Interviewer: What is the target?

Designer: A DNA primase from Paenibacillaceae, possibly just one domain of it. The binder is an 86-residue helical minibinder. The structures are models, and every effect on binding is a computed judgment of the interface, not a measurement.

Interviewer: The target sequence is: MSIYIVVEGKNDRIKLRRLLSSEITILCTFGTLNAVKLECLRDRIHDDEVFLFMDNDSSGKKIRGVLRDAFPDAQHLYTRRGYAGVEGTPDEYLIAQLEKAALDEFIIY

The starting binder is: MLSRIEIIKAKAENLAGLVDESGIPEAFMNDYADILVEAAELEPSEEVDDLIMELLDQMQKYFPESMVEEIVRKAKEKLERLKRRR

Co-folded model of the target and the binder:
Amino acid sequence: MSIYIVVEGKNDRIKLRRLLSSEITILCTFGTLNAVKLECLRDRIHDDEVFLFMDNDSSGKKIRGVLRDAFPDAQHLYTRRGYAGVEGTPDEYLIAQLEKAALDEFIIY
Amino acid sequence: MLSRIEIIKAKAENLAGLVDESGIPEAFMNDYADILVEAAELEPSEEVDDLIMELLDQMQKYFPESMVEEIVRKAKEKLERLKRRR
Repeated sequence: MSIYIVVEGKNDRIKLRRLLSSEITILCTFGTLNAVKLECLRDRIHDDEVFLFMDNDSSGKKIRGVLRDAFPDAQHLYTRRGYAGVEGTPDEYLIAQLEKAALDEFIIY
Repeated sequence: MLSRIEIIKAKAENLAGLVDESGIPEAFMNDYADILVEAAELEPSEEVDDLIMELLDQMQKYFPESMVEEIVRKAKEKLERLKRRR
């Protein structure tokens, strides 16, 4: 079984990479998701376990909505509204979200 | 020496220039499909995942979404044929 986390950009991935073992694959959407990019993600992930860690803003809500439809069993992770996306979220907060998602065995403390 | 990812990026940039100069993007759909095949044949990695997403975004600057969908379909067909040859 493979485990995927989907984020918006490279800086978000860099932030999470420091907190997670290499067993977790972190994929970037790079802005707007359209049909072709979504199909690419579906082909890459298939039926494996996926976690959606998008920014808590209007752009992130749109991307999350598209991803929810494509991955109805996906688990959702959130940042706090006051933080500047995943990239701008303190490590402590990110770790707590990852633990709530039962990803604690993959966290690098 | 350029990495394989850098070579693919350079091919895509050169192709985008040709599309721009010709004004006939339809003529280059198979060439873009070949570039996607080259990327998909690389050893899986987060860098290759990023490359594929970046290529799709680049194509959408020059092609309507329906043409990008056709390019992706062509690439998948080519990959299936390559698998059968091995």

Where do they meet?

Designer: The target offers basic K10, R13 and R17, a strand and loop from I24 to F30, and a stretch from N34 to R44, mostly helical, that mixes hydrophobic and charged side chains. The binder engages them with its third and fourth helices.

Interviewer: Each step is compared with the incumbent, the best design so far. What about E to F at position 69, where the fourth-helix glutamate rests against target V36?

Designer: Predicted affinity increases, and the replacement is kept. F69 spreads across target A35, V36 and E39, and binder Q60 now reaches V36 too. An aromatic ring probably covers this small hydrophobic patch better than a charged side chain does.

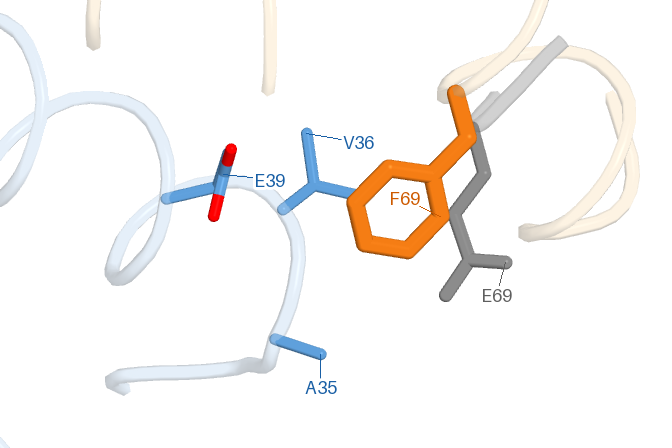
E to F at position 69 beside target A35, V36 and E39, with the old side chain gray, the new one orange and target residues blue. Dashes in these pictures mark polar contacts in a single prediction; some don't hold up in repeat predictions, and the text doesn't count them.

Interviewer: Next come I to A at 35, M to E at 53 and E to S at 65. Second-helix I35 has no lasting target contact, third-helix M53 lies against target F30, K37 and L41, and fourth-helix E65 grazes target N34 to V36.

Designer: This is a far poorer predicted binder, and it is dropped. No reliable bound arrangement emerges. Putting a charge into methionine's largely hydrophobic seat is the likeliest cause, though the replacements aren't separated.

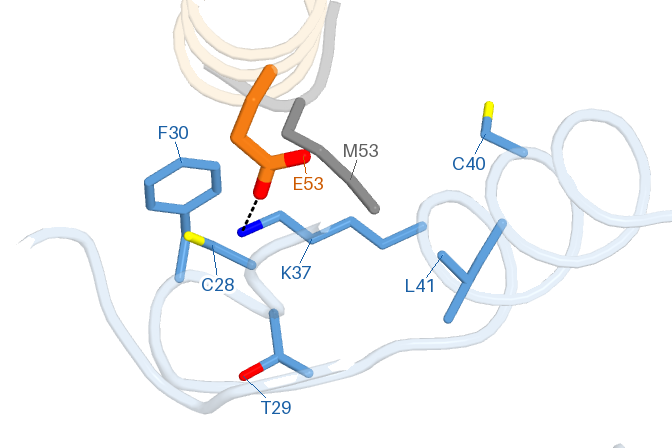
M to E at position 53, with target F30, K37, C40 and L41.

Interviewer: And P to I at 44 with L to I at 82? P44 sits in a loop and L82 in the fourth helix, neither consistently touching the target.

Designer: The pair is predicted to strengthen binding, so both join the incumbent. Binder I44 leans against target R44, while I82 stays out of the interface. Isoleucine may cover the arginine's hydrocarbon stem, but I can't credit it alone.

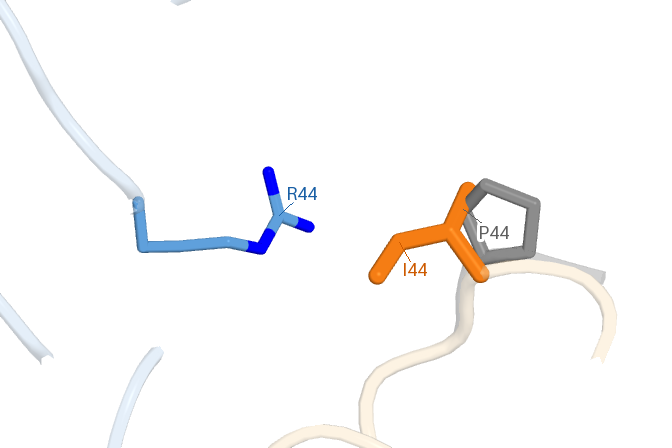
P to I at position 44, with target R44.

Interviewer: Take E to P at 46 and L to I at 56, both in the third helix. E46 forms salt bridges with target R13 and R17, touches I26 and hydrogen-bonds to its backbone. L56 contacts target V36, K37 and C40.

Designer: Predicted affinity decreases sharply, and the incumbent stands. P46 only brushes R13, whereas I56 keeps the leucine's partners. That points to losing the glutamate's polar network, which proline cannot supply.

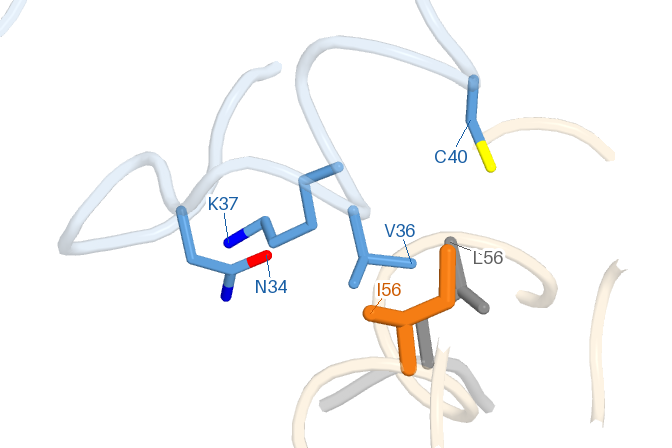
L to I at position 56, with target N34, V36, K37 and C40.

Interviewer: What of M to I at 59 and E to V at 65? Third-helix M59 makes no regular target contact, and E65 skims target A35 and V36.

Designer: They are predicted to weaken binding and are left behind. I59 remains uninvolved, and V65 just grazes V36. The contacts explain little, though both newcomers branch close to the backbone, which helices tend to disfavor.

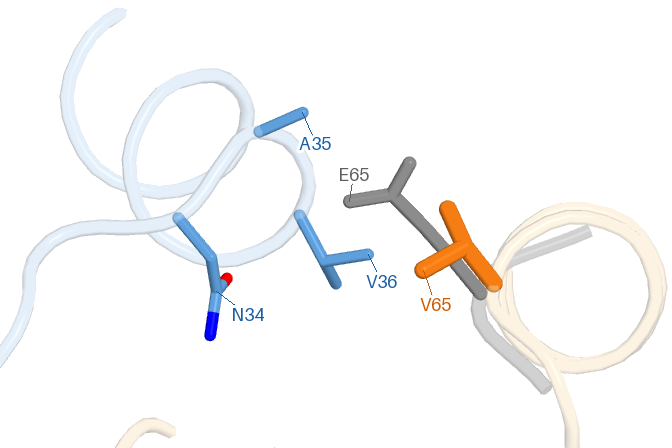
E to V at position 65, with target N34, A35 and V36.

Interviewer: Now A to G at 12, A to G at 40 and S to E at 66, in the first, second and fourth helices. None is an interface residue.

Designer: They are predicted to be tolerated, without a gain worth keeping. None acquires a contact. Binder E54 loses its salt bridge to target K10, which suggests that bridge is dispensable.

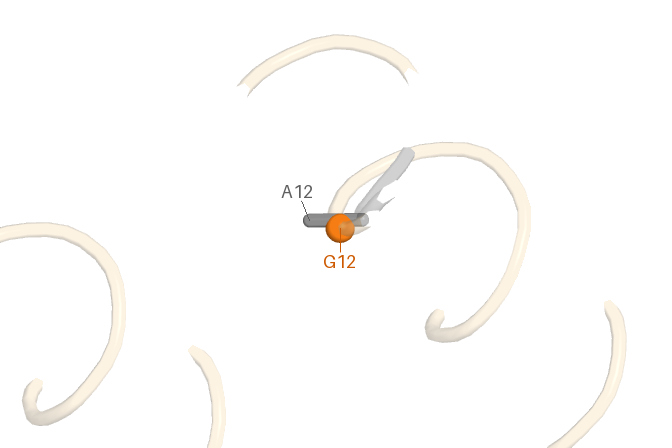
A to G at position 12, with no target residue near enough to draw.

Interviewer: Suppose we combine E to K at 46, D to E at 50 and L to I at 56. E46 bridges target R13 and R17, third-helix D50 bridges R13 and touches K10 and F30, and L56 meets V36, K37 and C40.

Designer: That is predicted to be severely damaging, so it is discarded. The binder has no dependable placement. A lysine facing two arginines would turn attraction into repulsion, although the other replacements may contribute.

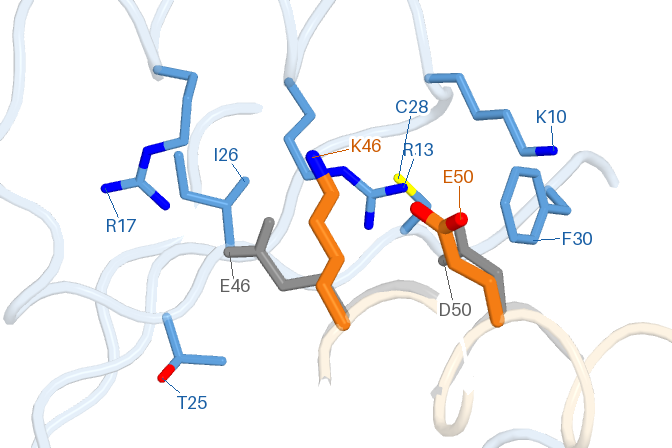
E to K at position 46 and D to E at position 50, overlaid on the earlier design's pose, with target K10, R13, R17, I26 and F30.

Interviewer: How about I to P at 44 and D to N at 57? Binder I44 contacts target R44, and third-helix D57 lies along target K37 in a salt bridge.

Designer: This makes a poorer predicted binder, and neither is kept. P44 gives up the arginine contact, and binder E46 slips off target I26. N57 hydrogen-bonds to K37 and the target's F30 backbone. Since asparagine finds partners, restoring proline may be the greater cost.

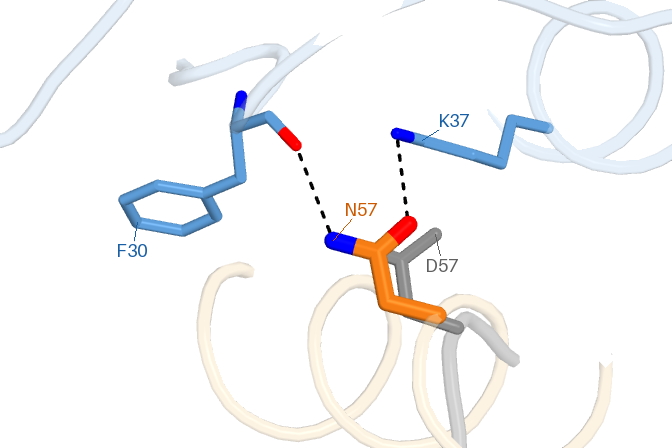
D to N at position 57, with target F30 and K37.

Interviewer: Then I to T at 52 and F to K at 69? Third-helix I52 lightly touches target C40, and F69 covers target A35, V36 and E39.

Designer: Predicted affinity decreases, so the incumbent remains. T52 still only grazes C40, and K69 makes faint contact with A35 and V36. Binder E65 gains a hydrogen bond to the target's A35 backbone, but that apparently cannot make up for the missing ring.

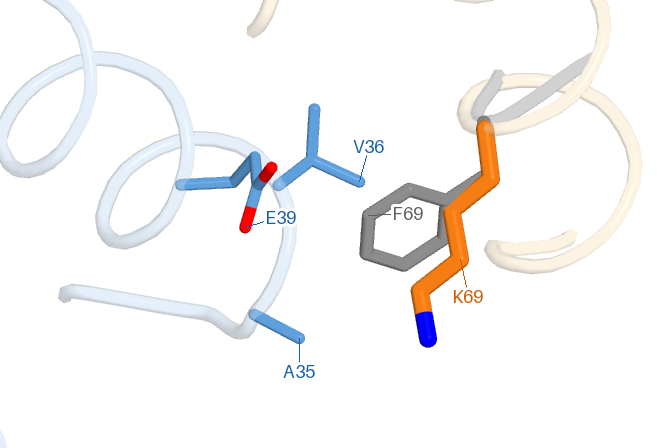
F to K at position 69, with target A35, V36 and E39.

Interviewer: Consider E to L at 54 and Q to N at 60, in the third helix. E54 pairs with target K10, while Q60 hydrogen-bonds to target N34 and touches V36.

Designer: Predicted binding is about the same, and neither is adopted here. L54 trades the salt bridge for contact with target F30. The shorter N60 keeps the N34 bond but loses V36. Gains and losses may cancel.

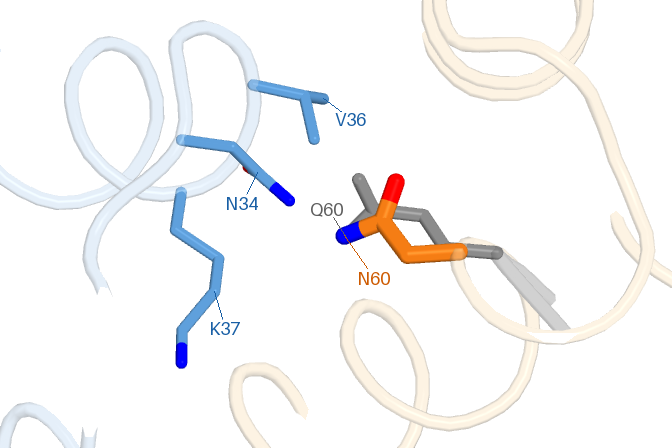
Q to N at position 60, with target N34, V36 and K37.

Interviewer: What does D to V at 49 do alone? This third-helix aspartate lies against target L27 and R44, forming a salt bridge with the arginine.

Designer: It is predicted to weaken binding greatly and is rejected. The model finds no convincing complex. Valine could touch a leucine but cannot balance an arginine's charge, so the salt bridge looks like an anchor.

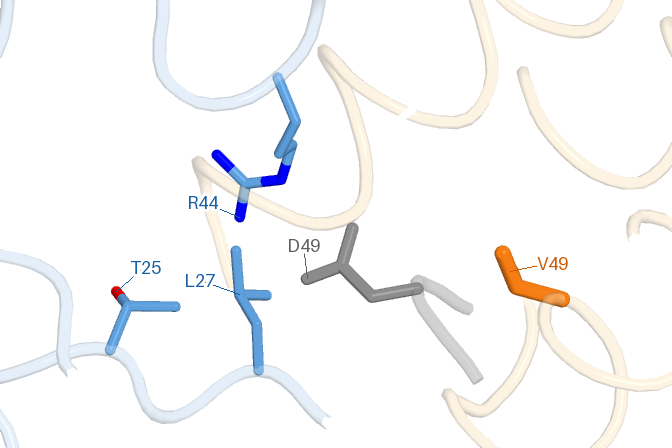
D to V at position 49, overlaid on the earlier design's pose, with target T25, L27 and R44.

Interviewer: Next are D to N at 50, D to L at 57 and F to Y at 69. D50 bridges target R13 and touches K10 and F30, D57 bridges K37, and F69 covers A35, V36 and E39.

Designer: Predicted affinity falls steeply, and all are dropped. N50 turns to the target's backbone at I26 and C28, L57 meets target F30, and Y69 retains only V36. Binder E47 picks up R13, but binder I44 and E54 lose their partners. Removing two acids may shift the whole interface, though no single replacement can be blamed.

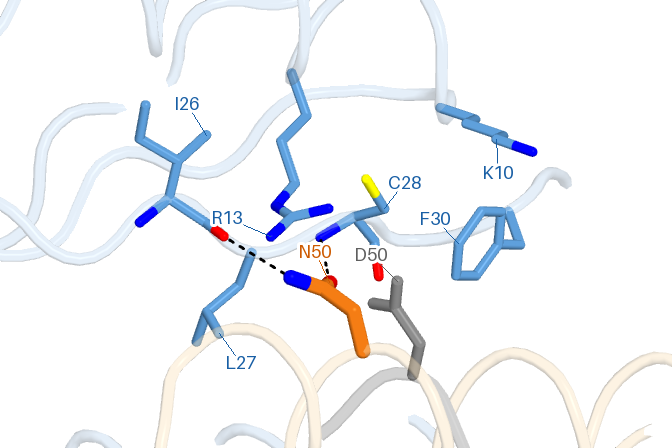
D to N at position 50, with target K10, R13, I26, C28 and F30.

Interviewer: And E to L at 41, a second-helix position that doesn't engage the target?

Designer: It is predicted to be neutral and isn't carried forward. The leucine finds no partner either, so its added hydrophobicity presumably does nothing for the interface.

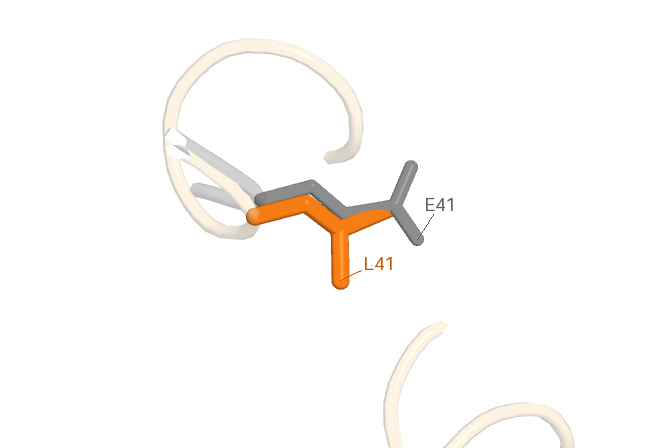
E to L at position 41, with no target residue within drawing range.

Interviewer: What about E to L at 54, D to N at 57 and V to A at 68? E54 bridges target K10, D57 bridges target K37, and fourth-helix V68 rests on target V36.

Designer: The combination is predicted to be advantageous and becomes the incumbent. L54 contacts target F30, N57 hydrogen-bonds to K37 and the F30 backbone, and A68 only skims V36. Binder K9 also ends up near target K10, a like charge. Engaging both the ring and backbone of F30 may pay off. Still, L54 and N57 each appeared earlier with other companions and no gain, and A68 is never isolated, so the credit is shared.

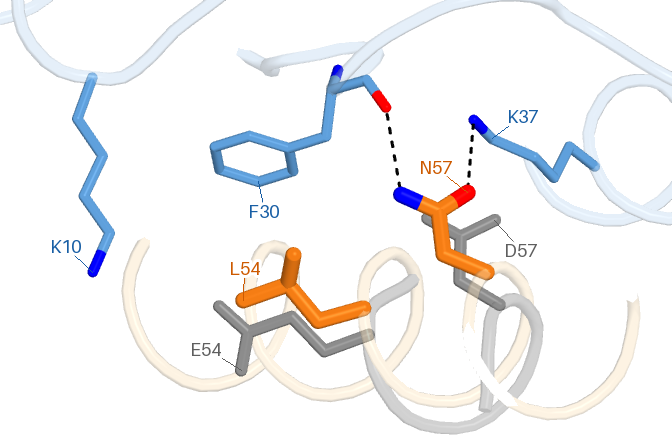
D to N at position 57 and E to L at position 54, with target K10, F30 and K37.

Interviewer: Now E to L at 46 by itself. The glutamate still bridges target R13 and R17 and bonds to the I26 backbone.

Designer: The result is a much poorer predicted binder, so glutamate stays. L46 touches R13 but forms neither salt bridge nor the hydrogen bond, and binder F69 loses target E39. With proline and lysine also in variants that fared badly, the acidic group appears to be what matters.

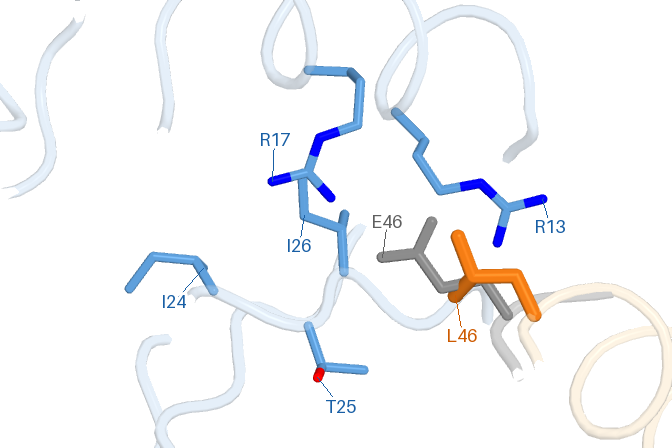
E to L at position 46, with target R13, R17 and I26.

Interviewer: How do A to L at 10, N to D at 30 and E to A at 80 fare? They lie in the binder's first, second and fourth helices, without persistent target contacts.

Designer: Predicted affinity is essentially unchanged, and the incumbent holds. The new side chains also stay clear of the target, which probably explains the indifference.

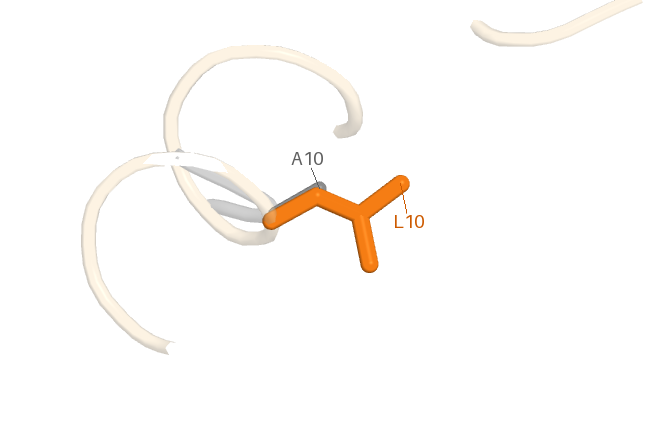
A to L at position 10, with no target residue close enough to show.

Interviewer: What about I to K at 7, in the first helix and outside the interface?

Designer: That is predicted to be damaging and isn't kept. K7 doesn't engage the target. Binder F69 loses target E39, N57 settles against target K37, and K9 moves away from target K10. These shifts give no clear explanation, though lysine might disturb the binder's own packing.

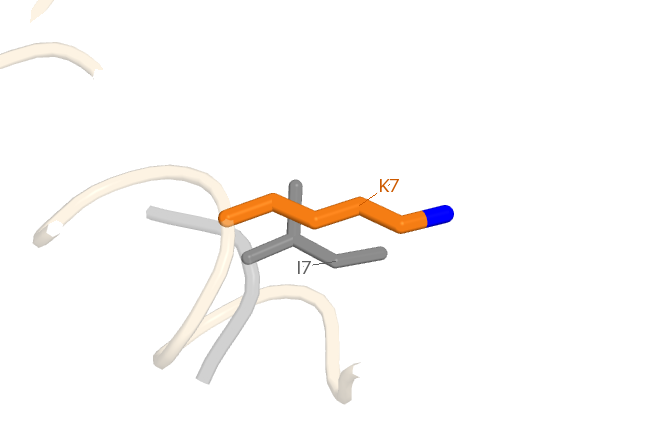
I to K at position 7, with no target residue nearby to display.

Interviewer: And N to D at 30 with E to V at 65? Binder N30 has no regular target partner, while E65 now rests against target A35.

Designer: The pair is predicted to weaken binding and is set aside. D30 makes no contact, and V65 loses A35, merely brushing V36. Valine is the likelier cause, since it featured in an earlier decline, whereas D30 appeared in a neutral step.

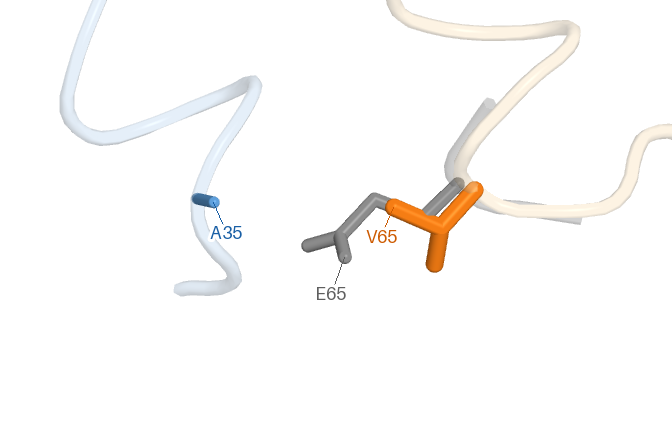
E to V at position 65, with target A35.

Interviewer: Which design comes out best overall?

Designer: The one carrying I44, L54, N57, A68, F69 and I82, a far better predicted binder than the start, with a confidently modelled interface. Its sequence is: MLSRIEIIKAKAENLAGLVDESGIPEAFMNDYADILVEAAELEISEEVDDLIMLLLNQMQKYFPESMAFEIVRKAKEKLERIKRRR

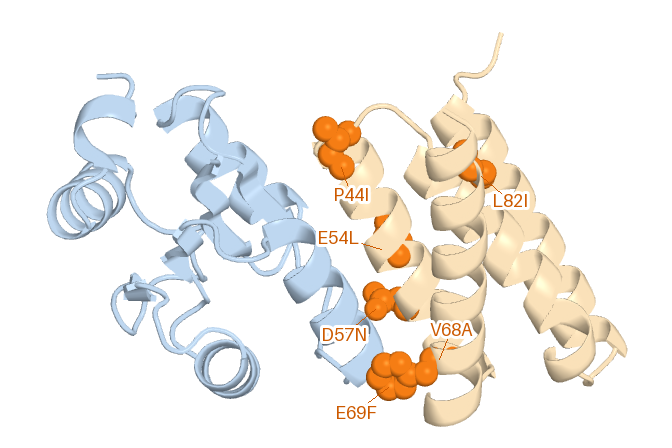
The final complex, with the target pale blue, the binder pale orange and side chains that differ from the start as orange spheres.

Interviewer: So what does this target want from a binder?

Designer: The predictions favor acidic anchors on the third helix: E46 facing target R13 and R17, and D49 facing R44. D50 at R13 probably belongs with them. Alongside, they favor hydrophobic M53, L54 and L56 over target F30, K37, C40 and L41, an amide at 57 for the F30 backbone and K37, and phenylalanine at 69 over A35 and V36. Of these, only F69 shows a benefit in isolation.

Around the edge, binder I44 covers target R44, an amide at 60 bonds to target N34, and K76 pairs with target E39 and D43, though that pairing is never varied. The predictions argue against hydrophobic replacements at 46 or 49 and lysine at 7. Less directly, they discourage a charge at 53, lysine at 46 or 69, proline at 44 or 46, and valine at 65.